Designing a small binder for a Bacillaceae phosphoribosylanthranilate isomerase

The surface this binder covers is a mostly helical patch of N-(5'-phosphoribosyl)anthranilate isomerase from Bacillaceae, an enzyme of tryptophan biosynthesis. The binder is a 92-residue miniprotein. All the structures and effects described here are model predictions, and none has been tested by experiment.

Target sequence: MTVPKLKLCGLHSLDDVVTVAESSADYAGFVMAESRRRVSPETVKIWLDTCPLPGKKIAVLFVNAPLEEIKRAVEIVNPDIIQLHGDETVRDLENIKKTTGREIWKAVPHDTKTLEKMKQYEAADGFIVDAKVKGARGGTGQQFDWSHVPGYVSFGKEHGIPVLIAGGVNPGNAGELVSFHPWGVDVSSGIEKEGKKDKSLVMEMEKRLNSNENHVSR

Starting binder: MFLSSSDRSRTRRRLRVALRLVRYMARHPLPGTPEVFEELFEIFKEVFREGVDPEDRREAREALEALLQARKNDPDFPPRYVEKLEALIRYL

Co-folded model of the target and the binder:
């Protein structure tokens, strides 16, 4: 009997950090790649020193970043997880893991080759399966066909590693996703209002993720 | 200006966030991040436009005065932020 793990990603203000601190989320994510949500390692350090997140793991997200940029962010922020959301190769991932000593989560787009790709990343400590959108890399707010989620859950169980489902997750569709029993969900825009993490939407997300534990409703 | 119950809650939350940042800055050097200062000043600007009760206003003044005292003679603290702090304190 397991409630899915909750990752809230794309925190980009002190208000966002406070919202997540007040939540039951298991992971807090910060984007350090080009994005409207991009934040510097120095800013994140100030926010986390101002508003610690006890009991939550910190993830920092990169897209095809040079190793030296990743090392610098690790030195400043001291994150638990490095999320690689670009075209990083198996060798890139191995080198980043060896050099930083951190858990590495690899984001992969959902498509017919996703499981084959995941198998190639033997050194990955976790995966985020995200919706594929024409001309964009994940994080677009669209969902993929979740009838494929059980295959990703089985992969995670077989290999003993986290596999999170991302892409378009929000309080309105979370109940459907929970019915496939994901290990965890990764939410960004789906709990935002006017570009900021919204406490009411986070609370509703938490309720939807817990609904399967007490009384299942559709 | 009269705020709804929901608006007053949001205003107080934002003030709490700003005060935590002010107190942090009073105790710690800031590693060259003018964006954090601009975030701080925007929060205060918005909160005071929406209105705060006298006790919250007093708490804000005290926290800003402590920050000013800690940093006004700090050579690594930009002079224009000293001026902005002084202006905020006079406004309160």
């Amino acid at each position: 009997m397991t409630v899915p793990k909750l990752k809230l990603c794309g925190l980009h203000s002190l208000d966002d950090v406070v919202t997540v601190a007040e939540s039951s989320a298991d992971y807090a994510g910060f984007v350090m790649a080009e994005s409207r949500r991009r934040v510097s390692p120095e800013t994140v350090k100030i926010w986390l020193d101002t508003c610690p997140l006890p009991g939550k793991k910190i993830a920092v997200l990169f897209v095809n970043a040079p190793l030296e940029e990743i090392k610098r962010a690790v030195e400043i922020v001291n994150p638990d997880i490095i999320q690689l959301h670009g075209d990083e190769t198996v060798r890139d991932l191995e080198n980043i893991k060896k050099t930083t000593g951190r858990e590495i989560w690899k984001a992969v787009p959902h498509d017919t080759k996703t499981l084959e790709k995941m198998k190639q990343y033997e050194a990955a400590d976790g995966f985020i399966v995200d919706a594929k959108v024409k001309g964009a890399r994940g994080g677009t707010g669209q969902q993929f066909d979740w009838s494929h989620v059980p295959g990703y859950v089985s992969f995670g169980k077989e290999h003993g590693i986290p596999v999170l489902i991302a892409g378009g997750v929000n309080p309105g569709n979370a109940g459907e996703l929970v019915s496939f029993h994901p290990w965890g969900v990764d939410v960004s825009s789906g709990i935002e209002k006017e570009g900021k993490k919204d406490k009411s939407l986070v609370m509703e997300m938490e309720k939807r993720l817990n609904s399967n534990e007490n009384h299942v409703s559709r | 200006m009269f705020l709804s119950s929901s608006d007053r809650s949001r205003t107080r939350r934002r003030l709490r966030v700003a005060l935590r940042l002010v107190r942090y800055m009073a105790r710690h050097p800031l590693p060259g991040t003018p964006e954090v200062f601009e975030e701080l000043f925007e929060i205060f600007k918005e909160v005071f436009r929406e209105g705060v009760d006298p006790e919250d206003r007093r708490e804000a003044r005290e926290a800003l005065e402590a920050l000013l005292q800690a940093r006004k003679n700090d050579p690594d603290f930009p002079p224009r932020y000293v001026e902005k702090l002084e202006a905020l304190i006079r406004y309160l």

On the target, Leu14, Val18, Ile46 and Trp47 offer nonpolar surface, with the acidic Asp15, Glu22 and Asp49 nearby. The binder meets this patch with its first two helices and the loop between them. Each step makes substitutions in the template, meaning the best design so far, and is compared with it.

Do Val17→Ala and Leu21→Phe together increase binding, decrease it or leave it unchanged? They decrease it greatly, by prediction. Both sit in the binder's first helix. Val17 packs against the target's Leu14 and Val18, whereas the smaller alanine reaches only Leu14. Leu21 just grazes the target, while phenylalanine lies against its Ile46 and Trp47, and the binder's Glu39 loses a hydrogen bond to that tryptophan. Shrinking one side chain and enlarging another may spoil the fit, though their shares cannot be separated here.

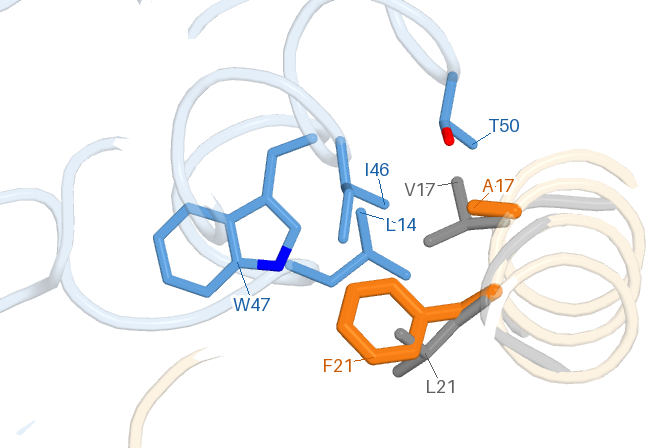
Val17→Ala and Leu21→Phe near the target's Leu14, Ile46, Trp47 and Thr50, with the old binder laid onto the new pose, old side chains gray, new ones orange and target residues blue. Throughout, dashed lines are the polar contacts of just the one model drawn; only those that persist from model to model count as bonds in the text.

Is a colleague right that Arg20→Ile with Glu39→Met binds more poorly than the template? Yes, far more poorly in the prediction. Arg20, in the first helix, hydrogen bonds to the backbone of the target's Thr50. Glu39, in the second, hydrogen bonds to the target's Leu14 backbone and to Trp47. Neither nonpolar replacement can take over these bonds, which may be why the variant has no reliable placement on the target.

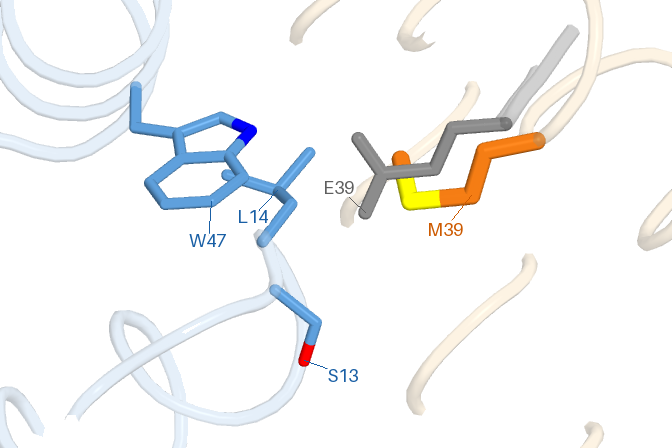
Glu39→Met laid onto the earlier pose, beside the target's Ser13, Leu14 and Trp47.

Is Leu30→Val good or bad for binding? Neither, as modelled. Leu30, in the binder's loop, rests on the target's Ile46, and the shorter valine makes no lasting contact. That touch seems dispensable, perhaps because other binder residues also cover Ile46. The template keeps its leucine.

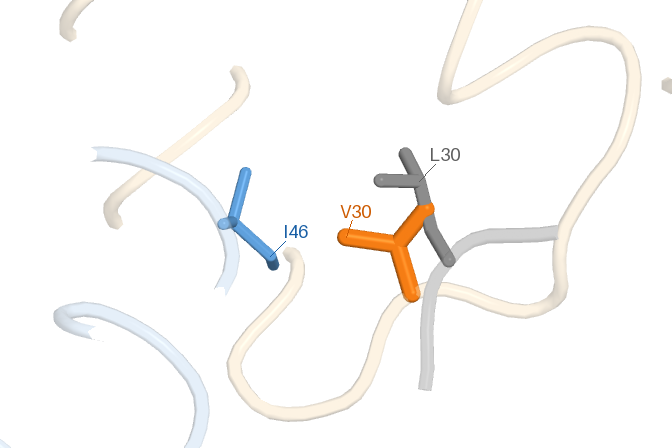
Leu30→Val beside the target's Ile46.

Do Arg14→His and Val36→Met hurt binding? Yes, they are predicted to hurt it. Arg14, in the first helix, forms a salt bridge with the target's Asp15, which the shorter, mostly neutral histidine hardly reaches. In the second helix, methionine keeps Val36's packing on the target's Ile46 and adds Thr43, but the binder's Glu39 loses its bond to Trp47. Either lost interaction could contribute.

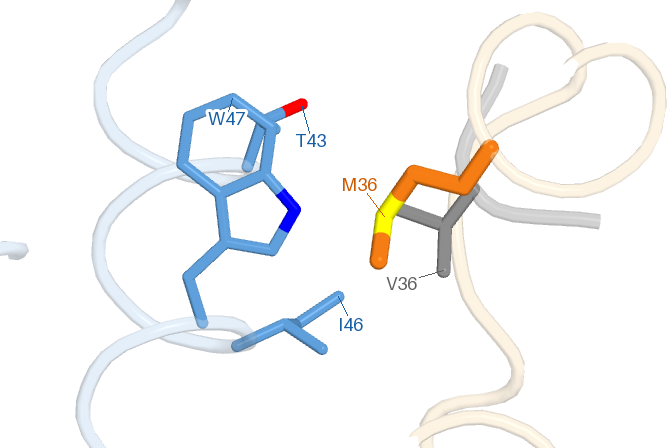
Val36→Met with the target's Thr43, Ile46 and Trp47.

Is Leu21→Phe worth making on its own? Probably not, since binding is predicted to fall. Where leucine only brushes the target's Leu14, Ile46 and Thr50, the ring packs against Leu14 and Ile46. However, the binder's Glu39 again loses its bond to Trp47, and now lies near the like-charged Asp15 of the target, although it bonds to that residue's backbone. The ring may be bulky enough to disturb this polar arrangement.

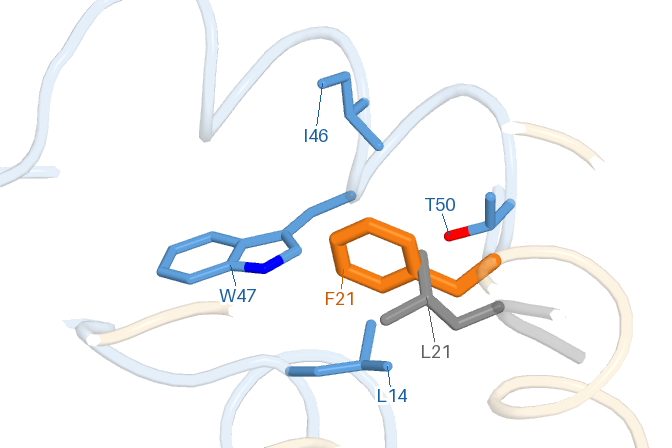
Leu21→Phe among the target's Leu14, Ile46, Trp47 and Thr50.

How would you classify the effect of Arg13→Leu with Glu39→Lys on binding? It is a large predicted decrease. Arg13, in the first helix, has only glancing contact with the target's Val18, Glu22 and Lys199. Glu39 accepts hydrogen bonds from the target, which a positively charged lysine cannot do. That makes the charge reversal the likelier cause, but the variant settles into no convincing pose that could show it.

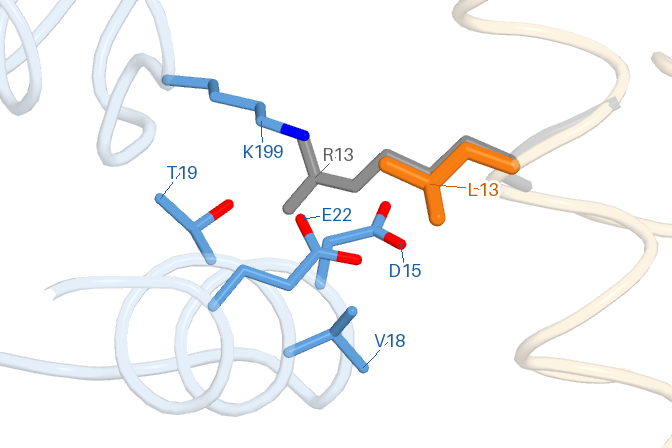
Arg13→Leu laid onto the earlier pose, near the target's Asp15, Val18, Thr19, Glu22 and Lys199.

My colleague thinks Leu21→Ile weakens binding; is that true? No, predicted binding is comparable. Isoleucine turns leucine's light touches into packing on the target's Leu14 and Thr50, with no contacts lost elsewhere. A nonpolar side chain of the same size apparently fits as well, and the template stays as it is.

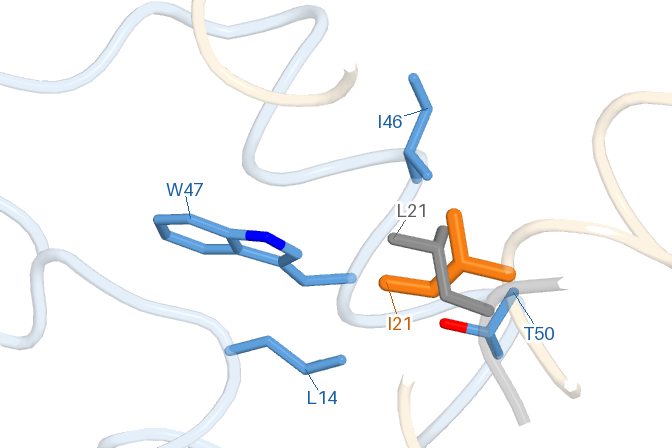
Leu21→Ile with the target's Leu14, Ile46, Trp47 and Thr50.

Would Tyr24→Arg be good or bad for binding? Good, according to the model. Tyr24, in the first helix, packs on the target's Ile46 and Asp49 and hydrogen bonds to the latter. Arginine's long side chain preserves the packing, and its charged tip makes a salt bridge with Asp49. The binder's Thr33 also gains a hydrogen bond to the target's Thr43. Pairing charges without giving up packing probably explains the gain, and Arg24 enters the template.

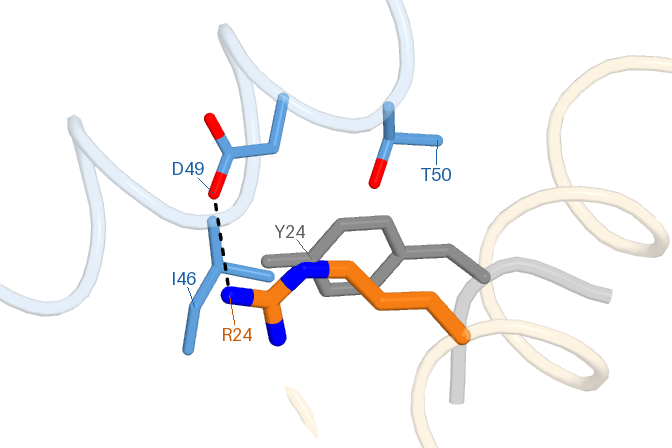
Tyr24→Arg beside the target's Ile46, Asp49 and Thr50.

Does combining Arg13→Phe and Val22→Ala hurt binding? No, it is predicted to help. In the current template, Arg13 forms a salt bridge with the target's Glu22 but also sits near its positive Lys199. Phenylalanine gives up both the attraction and the repulsion and lies across the target's Val18, Ala21 and Glu22, while the binder's Val17 gains contact with Cys51. Binder position 22, also in the first helix, stays off the target before and after. The ring's packing is a plausible explanation, but neither substitution is tested alone. Both join the template.

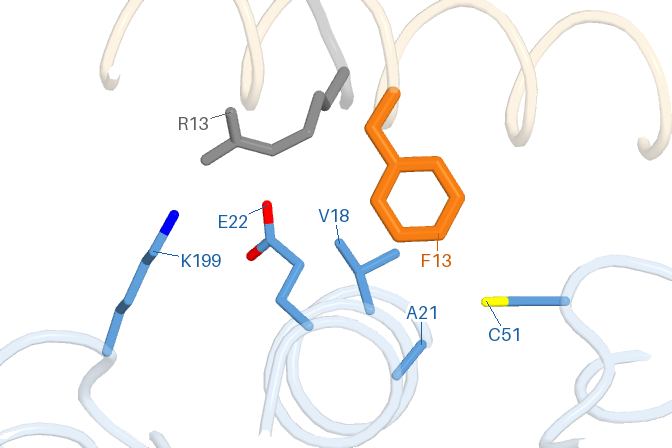
Arg13→Phe with the target's Val18, Ala21, Glu22, Cys51 and Lys199.

What about Arg10→Phe with Thr33→Glu: worth it? Probably not, as weaker binding is expected. Arg10, in the first helix, hydrogen bonds to the target's Thr19 and forms a salt bridge with Glu22. Phenylalanine replaces those bonds with packing on Val18, Thr19, Glu22 and Lys199. In the binder's loop, Thr33 packs on the target's Glu42 and bonds to Thr43, while glutamate holds on to neither. The new packing seems not to repay the lost polar contacts.

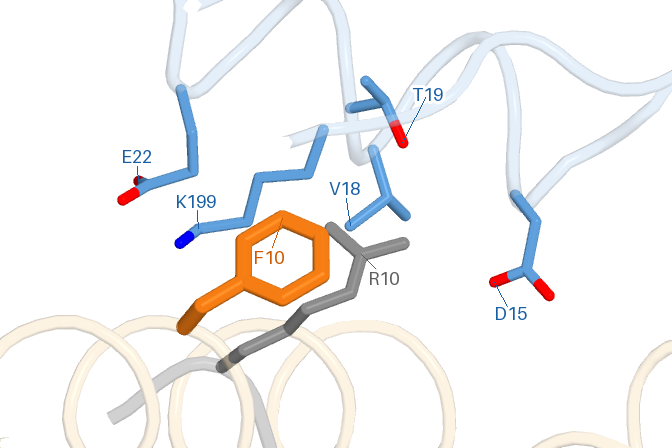
Arg10→Phe near the target's Asp15, Val18, Thr19, Glu22 and Lys199.

Is binding increased, decreased or unchanged by Ser9→Arg and Glu39→Gln? It is sharply decreased in the model. Position 9, in the first helix, makes no steady contact with either side chain. Glutamine retains Glu39's hydrogen bonds to the target's Leu14 backbone and Trp47, although it stops packing on Leu14, and the binder's Thr33 loses its bond to Thr43. A neutral amide may accept hydrogen bonds less strongly than a carboxylate, but the contacts do not explain so large a fall.

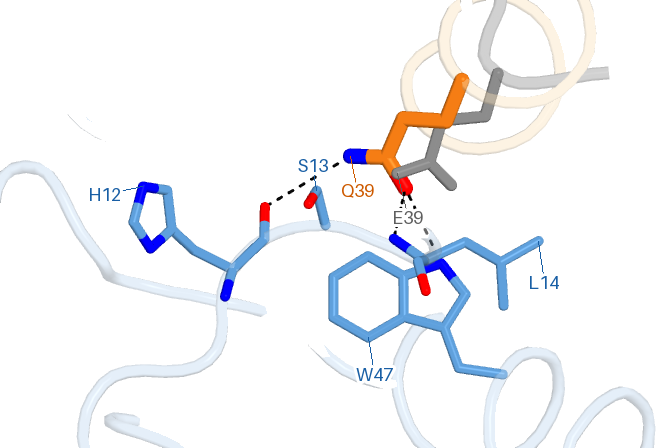
Glu39→Gln with the target's His12, Ser13, Leu14 and Trp47.

Does Arg10→Phe with Glu39→Gln bind more poorly than the template, as my colleague suspects? Yes, the prediction agrees with your colleague. Phenylalanine again trades Arg10's bonds to the target's Thr19 and Glu22 for packing. Glutamine keeps Glu39's hydrogen bonds and adds one to the target's His12 backbone, but loses the packing on Leu14. The fall is milder than in the previous step, so Gln39 does not always bring a large predicted loss.

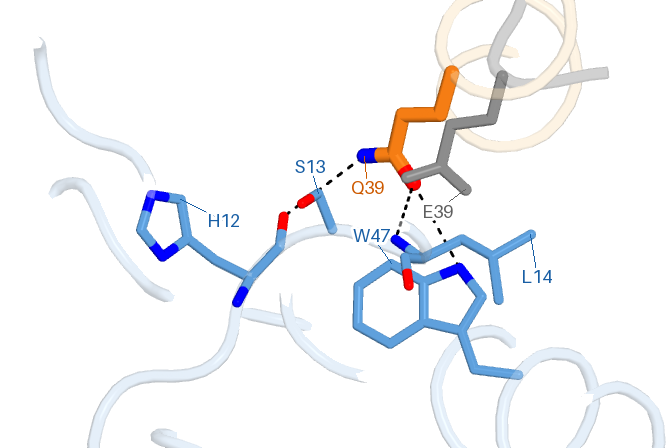
Glu39→Gln beside the target's His12, Ser13, Leu14 and Trp47.

Good or bad for binding: Leu21→Ala with Glu39→Gln? Very bad, by prediction. The pair removes most of a nonpolar side chain and a negative charge, both next to the target's Leu14. The model cannot place this variant with any assurance, so there are no new contacts to show which change matters more.

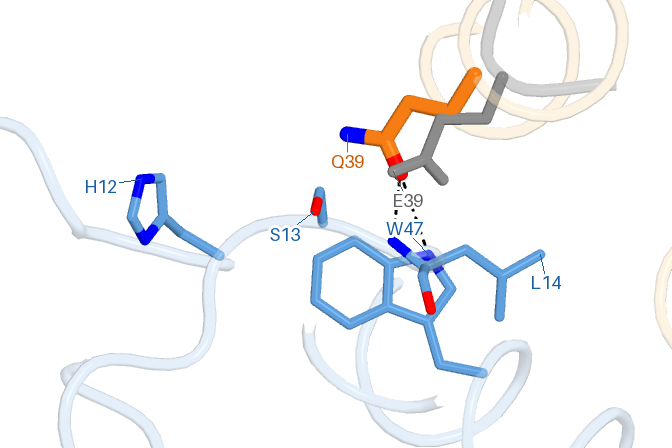
Glu39→Gln and the target's His12, Ser13, Leu14 and Trp47.

Will Glu39→Ser and Asp53→Glu hurt binding? Yes, the computed loss is large. Serine still bonds to the target's Leu14 backbone but seems too short to reach Trp47. The binder's Arg10 also loses its bonds to Thr19 and Glu22. Position 53, in a binder loop, stays clear of the target with either acid, which points to the serine without proving it responsible.

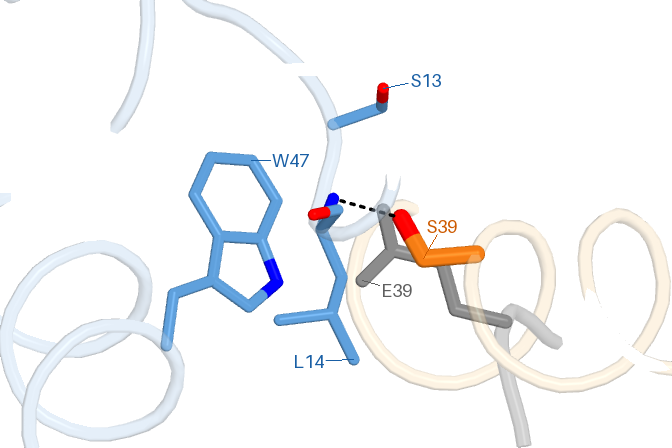
Glu39→Ser near the target's Ser13, Leu14 and Trp47.

Is Arg10→Phe worth trying by itself? Probably not, because predicted binding drops. The ring packs on the target's Val18, Thr19, Glu22 and Lys199, and the binder's Asp7 gains a salt bridge with Lys199. Against that, Arg10's bonds to Thr19 and Glu22 disappear, and the binder's Arg14 lies near the like-charged Lys196. This spot appears to prefer polar pairing to extra packing. The substitution alone could account for the falls in both earlier pairs that include it.

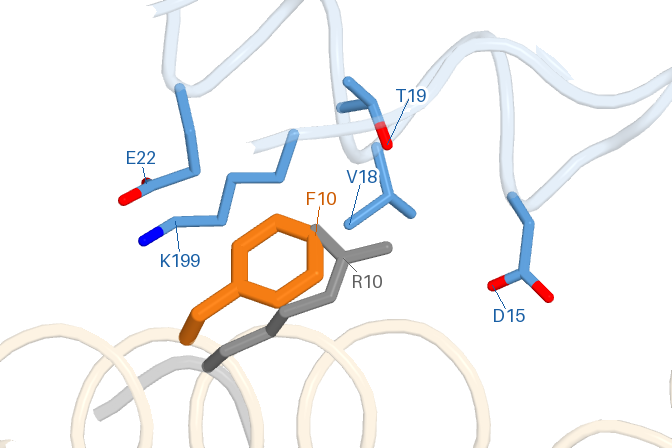
Arg10→Phe among the target's Asp15, Val18, Thr19, Glu22 and Lys199.

Do Arg20→Asp and Leu21→Thr raise binding, lower it or leave it alone? They lower it steeply in the prediction. Aspartate cannot donate Arg20's hydrogen bond to the backbone of the target's Thr50, and it puts negative charge near an already acidic surface. Threonine is smaller and more polar than leucine. Either could matter, and the variant yields no trustworthy pose.

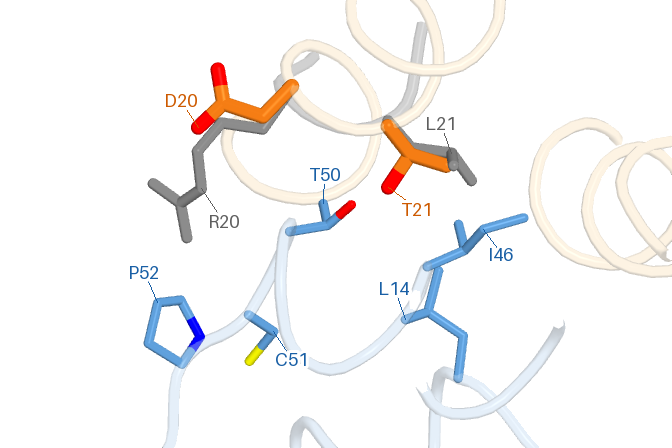
Arg20→Asp and Leu21→Thr with the target's Leu14, Ile46, Thr50, Cys51 and Pro52.

Would you agree with my colleague that Leu21→Ala alone weakens binding? Yes, and the predicted loss is large. Alanine packs on the target's Thr50 but gives up leucine's light touches on Leu14 and Ile46, too little change in contact to explain the result. Leucine may fill space or support the binder's own helices. That would fit the tolerance of isoleucine, with alanine too small and phenylalanine too bulky.

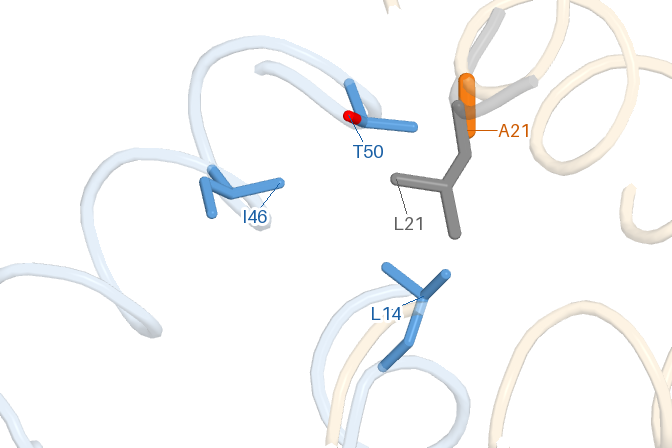
Leu21→Ala beside the target's Leu14, Ile46 and Thr50.

Are Gly32→Ala and Thr33→Glu good or bad for binding? Bad, as computed. In the binder's loop, Gly32 skims the target's Ile46, and alanine loses that touch. Glutamate gives up Thr33's packing on the target's Glu42 and its bond to Thr43, only grazing Ser40 and Thr43. Repulsion from Glu42 may contribute, as may the loss of a flexible glycine.

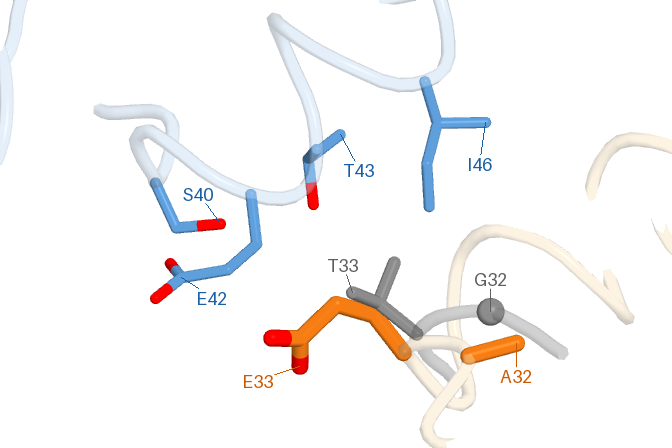
Gly32→Ala and Thr33→Glu near the target's Ser40, Glu42, Thr43 and Ile46.

The best design overall carries Arg13→Phe, Val22→Ala and Tyr24→Arg. It is predicted to bind far better than the starting binder, and its interface is modelled with confidence.

Final binder: MFLSSSDRSRTRFRLRVALRLARRMARHPLPGTPEVFEELFEIFKEVFREGVDPEDRREAREALEALLQARKNDPDFPPRYVEKLEALIRYL

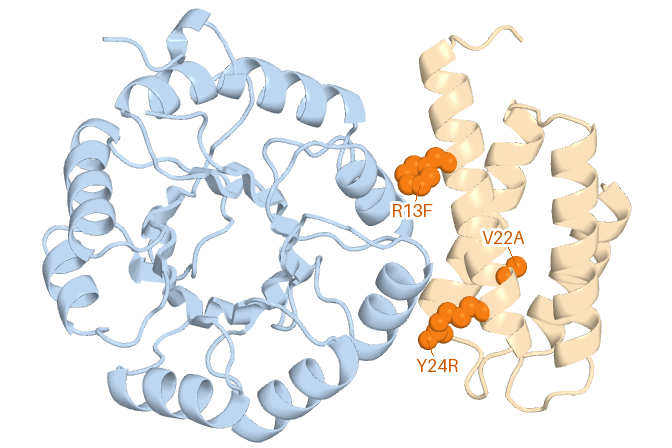
The whole final complex, with the target pale blue, the binder pale orange and the side chains that differ from the start as orange spheres.

So what does this target want from a binder? The predictions favor a nonpolar center bordered by matched polar partners. Arginine suits binder position 10, facing the target's Thr19 and Glu22, and position 24, facing Asp49. On the evidence of paired substitutions, the predictions also favor keeping Arg14 for the target's Asp15, Arg20 for its Thr50 backbone and Thr33 for its Thr43. Every variant that replaces the binder's Glu39 fares worse, though each carries another change, so a long acidic side chain bonding to the target's Leu14 backbone and Trp47 is the safest choice there.

For packing, the predictions favor the binder's Phe13, introduced along with Ala22, over the target's Val18 and Ala21, with valines kept at 17 and 36 and leucine or isoleucine at 21. Binder position 30 tolerates a smaller side chain. They argue against alanine or phenylalanine at 21, an aromatic ring at 10 and, less certainly, an acid at 20 or 33.